# Single edits in a minibinder against a phosphotyrosine protein phosphatase I domain-containing protein

The target is a phosphotyrosine protein phosphatase I domain-containing protein.

Target sequence: MKVLFICNQNQNRSKTAEELFKDRFETKSAGLYNERPVTEKELFWADAIIVMEDEQRSEIAKRFPKKYMQKRILSLGIPDIYHYNQAELIELLNSKINKLL

Starting minibinder: MMTKKELEEYKEEVKEALKEFLEKSKNNPELKREFVRSNKDVVLEWAEEFKGDKELVSLVKEFLN

Structure prediction before any mutation:
């Protein structure tokens, strides 16, 4: 199962998720507002797209309406208040992913 | 900032996406209901943004039905 994790900057939440779950899934991560934003090719690659906030799902729909309507996109509801590999973030990611995937 | 041409191309892409989804889901009401539940706010924003395009508005009405 190929999973793409997305947040705004691809520094903390999505990077943590990519590394955390690489033993269970084939993982990648990307950002929406960083120097190399997510591409349509990366969206096509994914079996599931996991965003951290609902606004990120909405932004994907605005940039890529066909991929948005074609892909399974799930929002975790994890706010941008955590550092890379912060223990509380890892616990949240594990809990939410175990319920959804 | 989108140009007038880019905005028209985006609108046409939205219409194609809605048509493809409606065709894919027409014999699968559970797939449609689940997707509508998760995505109707985005689709409603499209209808508001492009409210002058009668075909697009009709596609959104069918999506929500």
């Amino acid at each position: 199962m190929k999973v793409l994790f997305i947040c705004n900057q691809n520094q903390n939440r999505s990077k943590t998720a990519e590394e955390l779950f690489k033993d269970r899934f084939e993982t990648k991560s990307a950002g929406l507002y960083n120097e190399r934003p997510v591409t349509e090719k990366e969206l096509f690659w994914a079996d599931a797209i996991i965003v951290m906030e609902d606004e990120q799902r909405s932004e994907i729909a605005k940039r890529f309406p066909k991929k948005y309507m074609q892909k399974r996109i799930l929002s975790l509801g994890i706010p941008d208040i955590y550092h890379y590999n912060q223990a509380e973030l890892i616990e949240l990611l594990n809990s939410k992913i175990n319920k959804l995937l | 900032m989108m140009t007038k041409k880019e905005l028209e191309e985006y609108k046409e892409e939205v219409k194609e996406a809605l048509k493809e989804f409606l065709e894919k889901s027409k014999n699968n009401p559970e797939l449609k209901r689940e997707f509508v539940r998760s995505n109707k706010d985005v689709v409603l924003e499209w209808a508001e943004e492009f409210k002058g395009d009668k075909e697009l508005v009709s596609l959104v009405k069918e999506f929500l039905n």

All structures and binding outcomes here are computational predictions, not measurements.

(1) Phe35Lys alters helix 2 of the starting binder, which has no reliable pose from which to assign contacts. In silico, affinity improves greatly, and the mutant becomes the reference, the design on which edits are made. Lys35 hydrogen-bonds to the backbone of target Tyr68 and Lys71 and rests against target Met69. Its amine probably supplies a polar anchor that phenylalanine cannot.

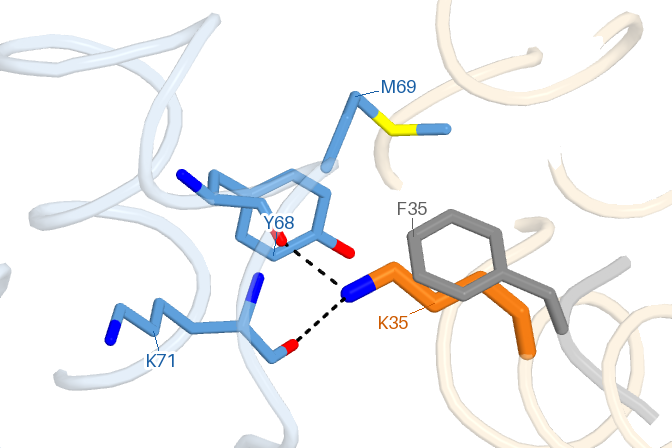
Phe35Lys is shown with the old side chain in gray, the new one in orange, and target Tyr68, Met69 and Lys71 in blue. Here and below, any dashes link polar atoms that lie close in one sampled model; the text goes by what most predictions agree on, which may be fewer bonds.

(2) Glu13Ser shortens a helix 1 residue that lies against target Pro65 and Lys66. Judged against the reference, it confers diminished predicted binding and is dropped. Ser13 only grazes both residues, suggesting that glutamate's reach, and perhaps its charge, helps while it contacts Lys66.

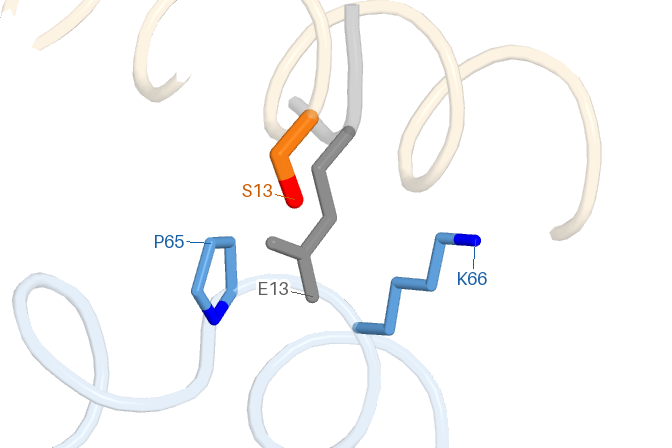
Glu13Ser is shown with target Pro65 and Lys66.

(3) Glu20Tyr replaces a helix 1 residue that hydrogen-bonds to target Gln70. Following this edit, the binder is expected to bind less tightly, so Glu20 stays. Tyr20 touches Gln70 without the hydrogen bond, apparently a poor exchange at this polar site.

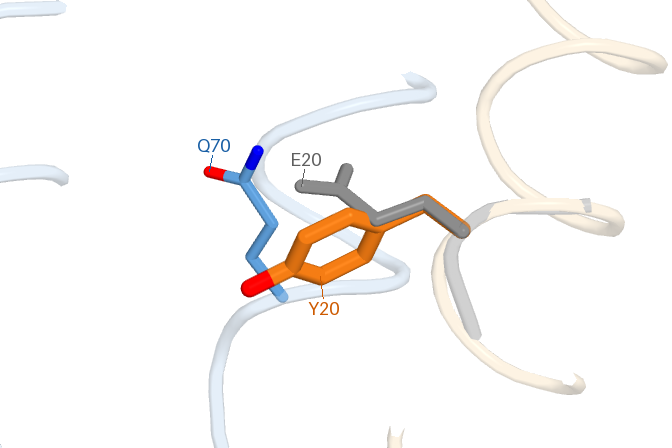
Glu20Tyr is shown with target Gln70.

(4) Ala17Gly removes a helix 1 methyl group that contacts target Lys66 and Met69. Computed affinity rises far above that of the reference, and the edit is carried forward with Lys35. Gly17 scarcely meets either residue, but binder Leu18 now reaches target Met69 and binder Glu34 settles against target Arg72 and Leu74, while binder Glu13 leaves target Lys66. Although glycine generally destabilizes helices, the space it frees may let both helices seat better.

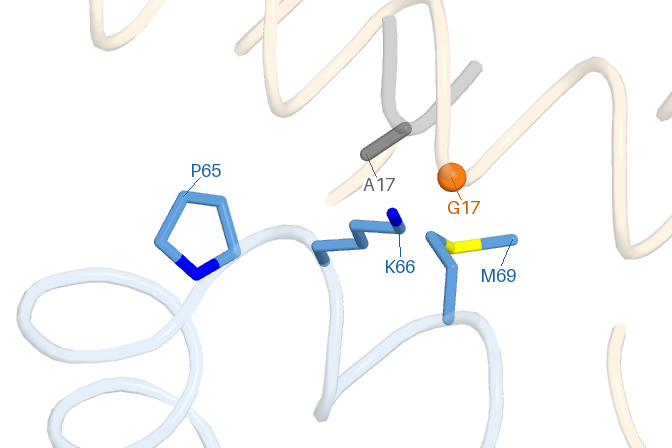
Ala17Gly is shown with target Pro65, Lys66 and Met69.

(5) Gly17Leu adds a branched side chain where glycine skims target Lys66 and Met69. Relative to the reference, it confers much weaker predicted binding and is discarded. No reliable pose remains, probably because leucine obstructs the close approach of helix 1.

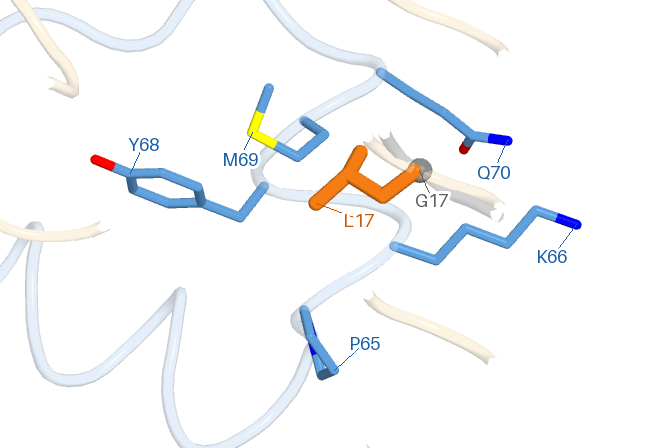
Gly17Leu is overlaid on the earlier design's pose, with target Pro65, Lys66, Tyr68, Met69 and Gln70.

(6) Glu34Leu changes a helix 2 residue that contacts target Arg72 and Leu74 and forms a salt bridge with the arginine. The mutant is predicted to bind far less tightly and is not kept. Leu34 has no stable target contact, and binder Glu13, Glu16 and Lys24 also lose interactions. The charge pair may help position the wider interface.

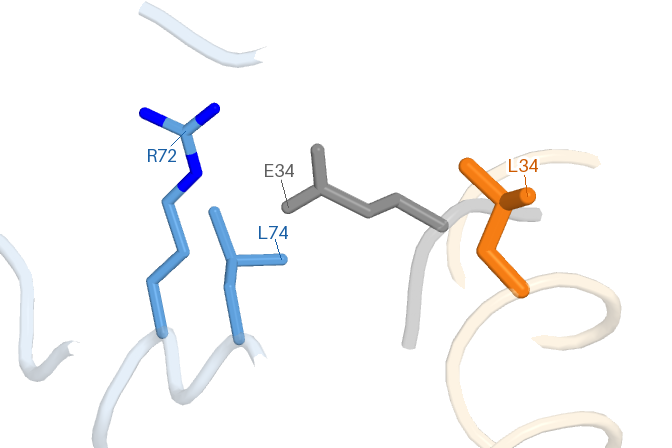
Glu34Leu is shown with target Arg72 and Leu74.

(7) Glu16Arg reverses the charge of a helix 1 residue that lies against target Lys66 in a salt bridge. In silico, affinity declines relative to the reference, which is retained. Arg16 finds no lasting partner, plausibly because the lysine repels it.

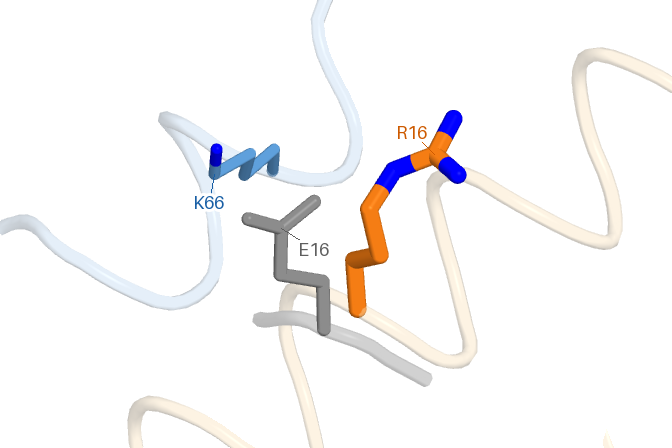
Glu16Arg is shown with target Lys66.

(8) Val14Tyr enlarges a helix 1 residue that touches target Pro65. Compared with the reference, it confers greatly diminished modelled binding, and Val14 stays. The mutant cannot be placed with confidence; the ring may be too large for the space beside the proline.

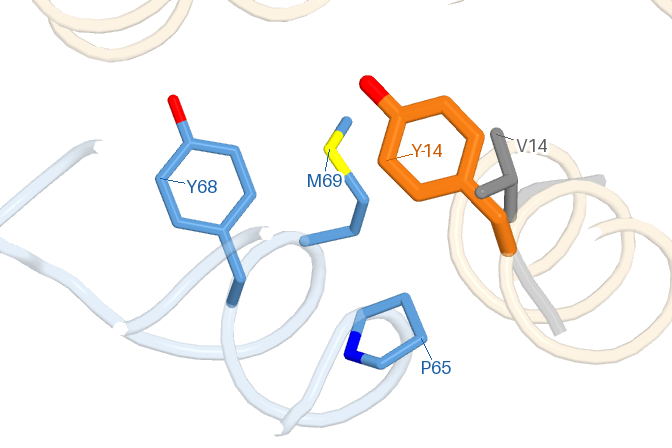
Val14Tyr is shown with target Pro65, Tyr68 and Met69.

(9) Lys35His replaces the helix 2 lysine that contacts target Met69 and bonds to the backbone of target Tyr68 and Lys71. After this edit, the binder is expected to bind much less tightly, so Lys35 remains. No dependable pose is found. Histidine, like phenylalanine, presumably lacks the reach and charged tip that suit those backbone carbonyls.

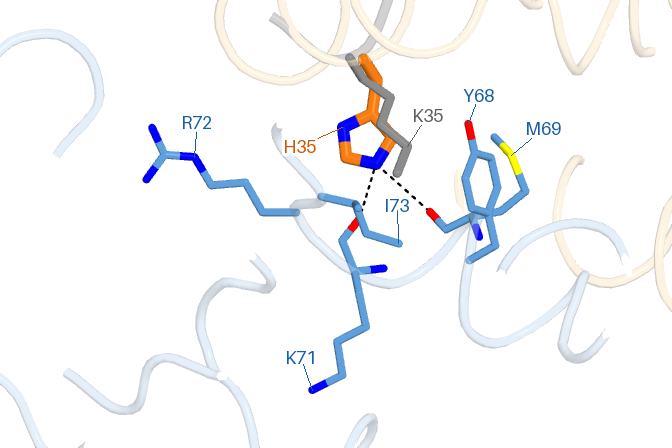
Lys35His is shown with target Tyr68, Met69, Lys71, Arg72 and Ile73.

(10) Tyr10Phe removes the hydroxyl from a helix 1 residue that hydrogen-bonds to the backbone of target Ala61 and contacts target Lys62 and Pro65. Computed affinity falls far below that of the reference, and the edit is dropped. The pose becomes uncertain even though the ring is preserved, which points to the hydroxyl's bond as an anchor.

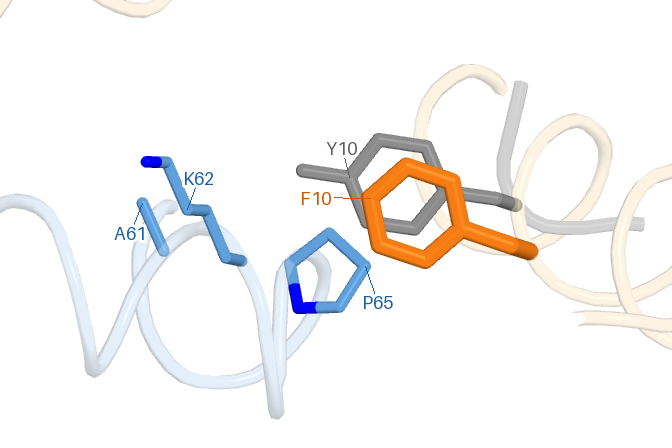
Tyr10Phe is shown with target Ala61, Lys62 and Pro65.

(11) Trp46Phe shrinks a helix 2 aromatic residue that covers target Pro65, Tyr68 and Met69. Judged against the reference, it confers much poorer predicted binding and is set aside. The mutant has no well-defined placement, possibly because a single ring cannot span this hydrophobic patch.

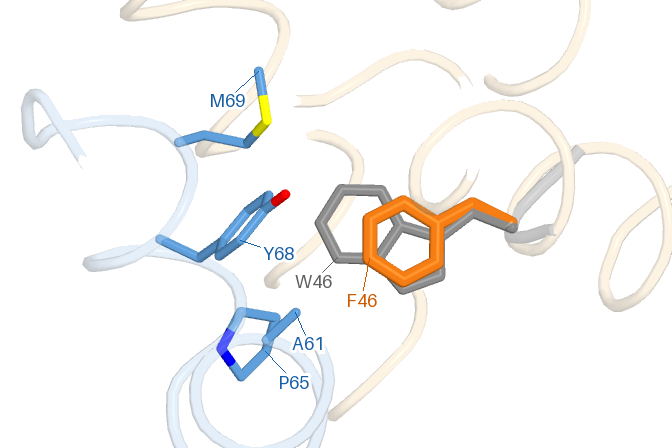
Trp46Phe is overlaid on the earlier design's pose, with target Ala61, Pro65, Tyr68 and Met69.

(12) Glu34Asp shortens the helix 2 acid that pairs with target Arg72 and touches target Leu74. The resulting binder is predicted to bind far less tightly, and Glu34 stays. Asp34 makes no persistent target contact, binder Lys24 loses its bond to the backbone of target Gln70, and binder Asp41 loses its salt bridge to target Arg57. Together with Glu34Leu, this suggests that both length and charge matter.

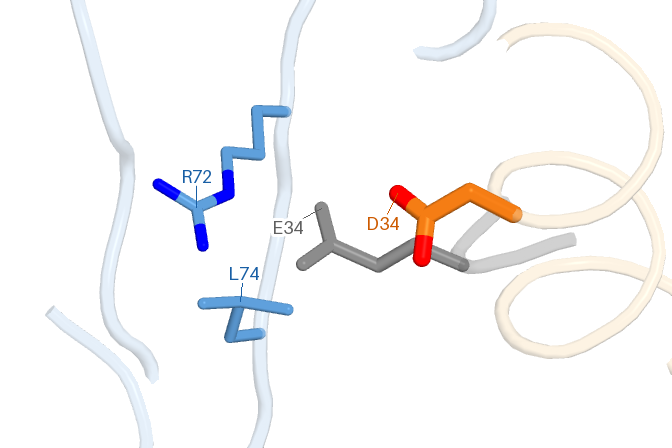
Glu34Asp is shown with target Arg72 and Leu74.

(13) Asp41Tyr replaces the helix 2 salt-bridge partner of target Arg57. In silico, affinity declines sharply, leaving the reference unchanged. Tyr41 does not stably engage the target, and binder Glu34 parts from target Leu74. Loss of the charge pair is the likely cause.

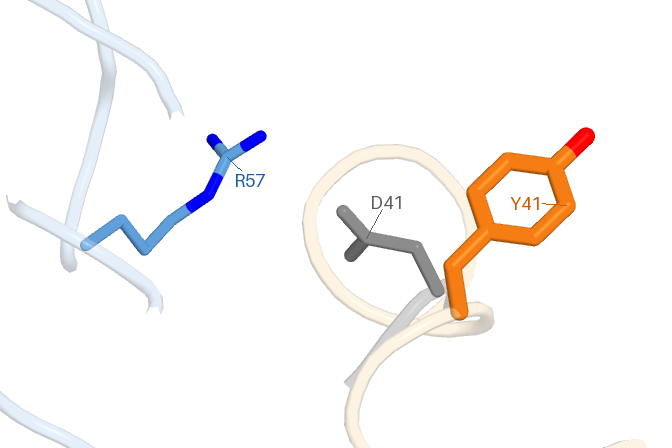
Asp41Tyr is shown with target Arg57.

(14) Phe63Leu alters a helix 3 residue that rests on target Met69. Against the reference, it confers greatly reduced predicted binding and is not adopted. Leu63 hardly reaches Met69. Binder Tyr10 gains a bond to the backbone of target Lys62, but binder Glu13, Glu34 and Asp41 each lose an interaction. The ring may both enclose the methionine and support the binder's other helices.

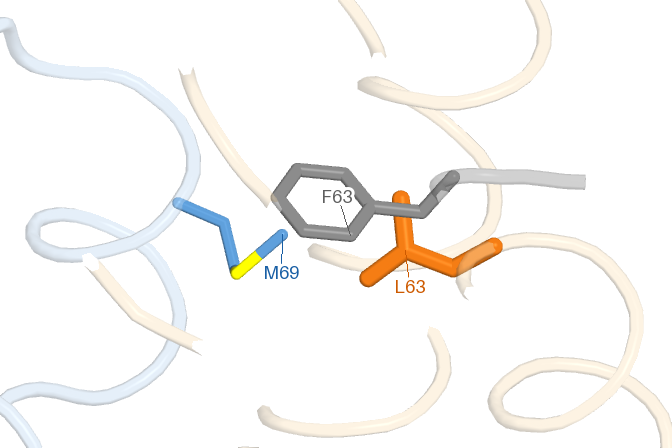
Phe63Leu is shown with target Met69.

(15) Val43Met lengthens a helix 2 residue in marginal contact with target Met69. Following this edit, the binder is expected to bind much more weakly, so Val43 stays. Met43 does pack against Met69, but binder Glu13 and Glu34 lose packing, and binder Glu20 loses its salt bridge to target Lys66. The added bulk may displace the binder.

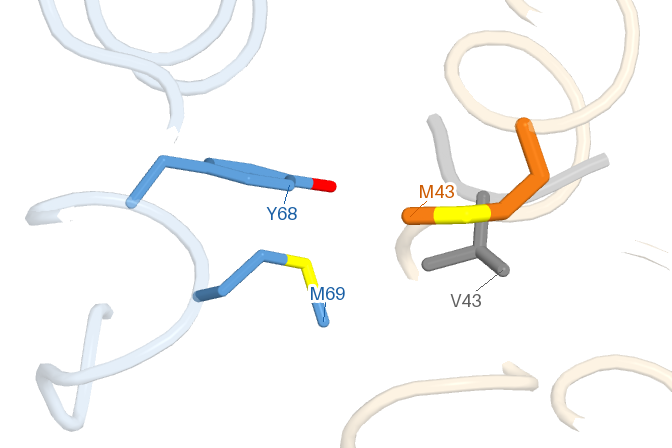
Val43Met is shown with target Tyr68 and Met69.

(16) Glu13Ser is now made on the Gly17 reference, where this helix 1 glutamate contacts target Pro65. Computed affinity improves, and the mutant becomes the reference. Ser13 keeps the same contact, so contacts alone do not explain the gain. The contrast with mutant 2 may arise because Glu13 no longer has a contact with target Lys66 to lose.

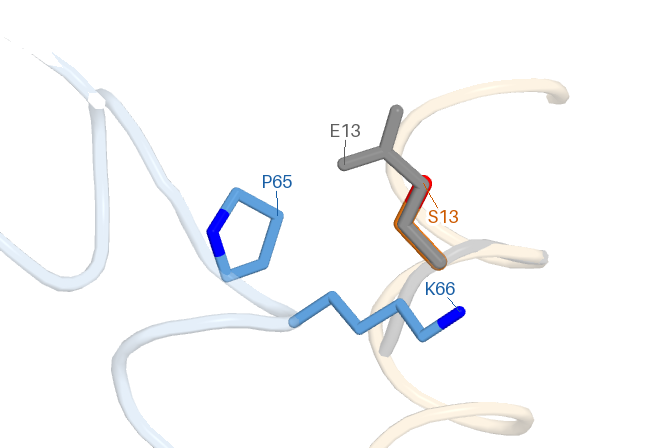
Glu13Ser is shown with target Pro65 and Lys66.

The best design overall combines Phe35Lys, Ala17Gly and Glu13Ser. It has a confidently modelled interface and far better predicted binding than the start.

Final sequence: MMTKKELEEYKESVKEGLKEFLEKSKNNPELKREKVRSNKDVVLEWAEEFKGDKELVSLVKEFLN

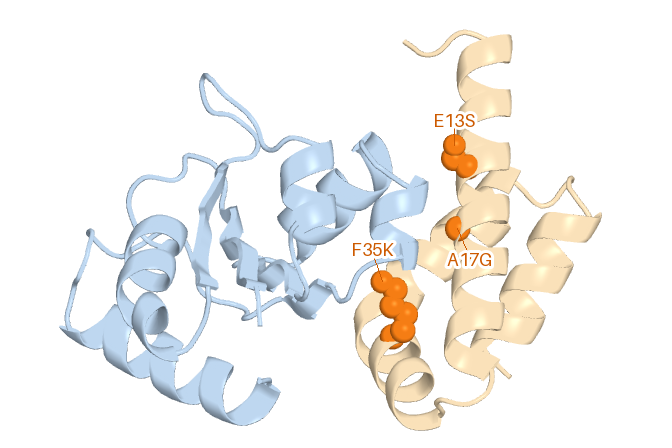
The final complex is shown with the target in pale blue, the binder in pale orange, and side chains that differ from the start as orange spheres.

The predictions favor a binder that covers target Pro65, Tyr68 and Met69 with closely fitted nonpolar groups. Binder Leu18, Phe21, Val43, Trp46 and Phe63 surround the methionine, and binder Val42 meets the tyrosine. Hydrogen bonds to the target backbone appear to anchor this packing, notably from binder Tyr10 and Lys35, with others from the unedited Lys24 and Asn39. Acidic binder residues suit the basic rim: Glu16 and Glu20 pair with target Lys66, Glu34 with target Arg72, and Asp41 with target Arg57.

Within the binder, the predictions also favor glycine at position 17 and, once it is present, serine at 13. They disfavor added bulk at 14, 17 and 43, smaller side chains at 46 and 63, and removal of the rim acids. Even conservative edits, such as deleting the Tyr10 hydroxyl or shortening Glu34, carry a large predicted cost.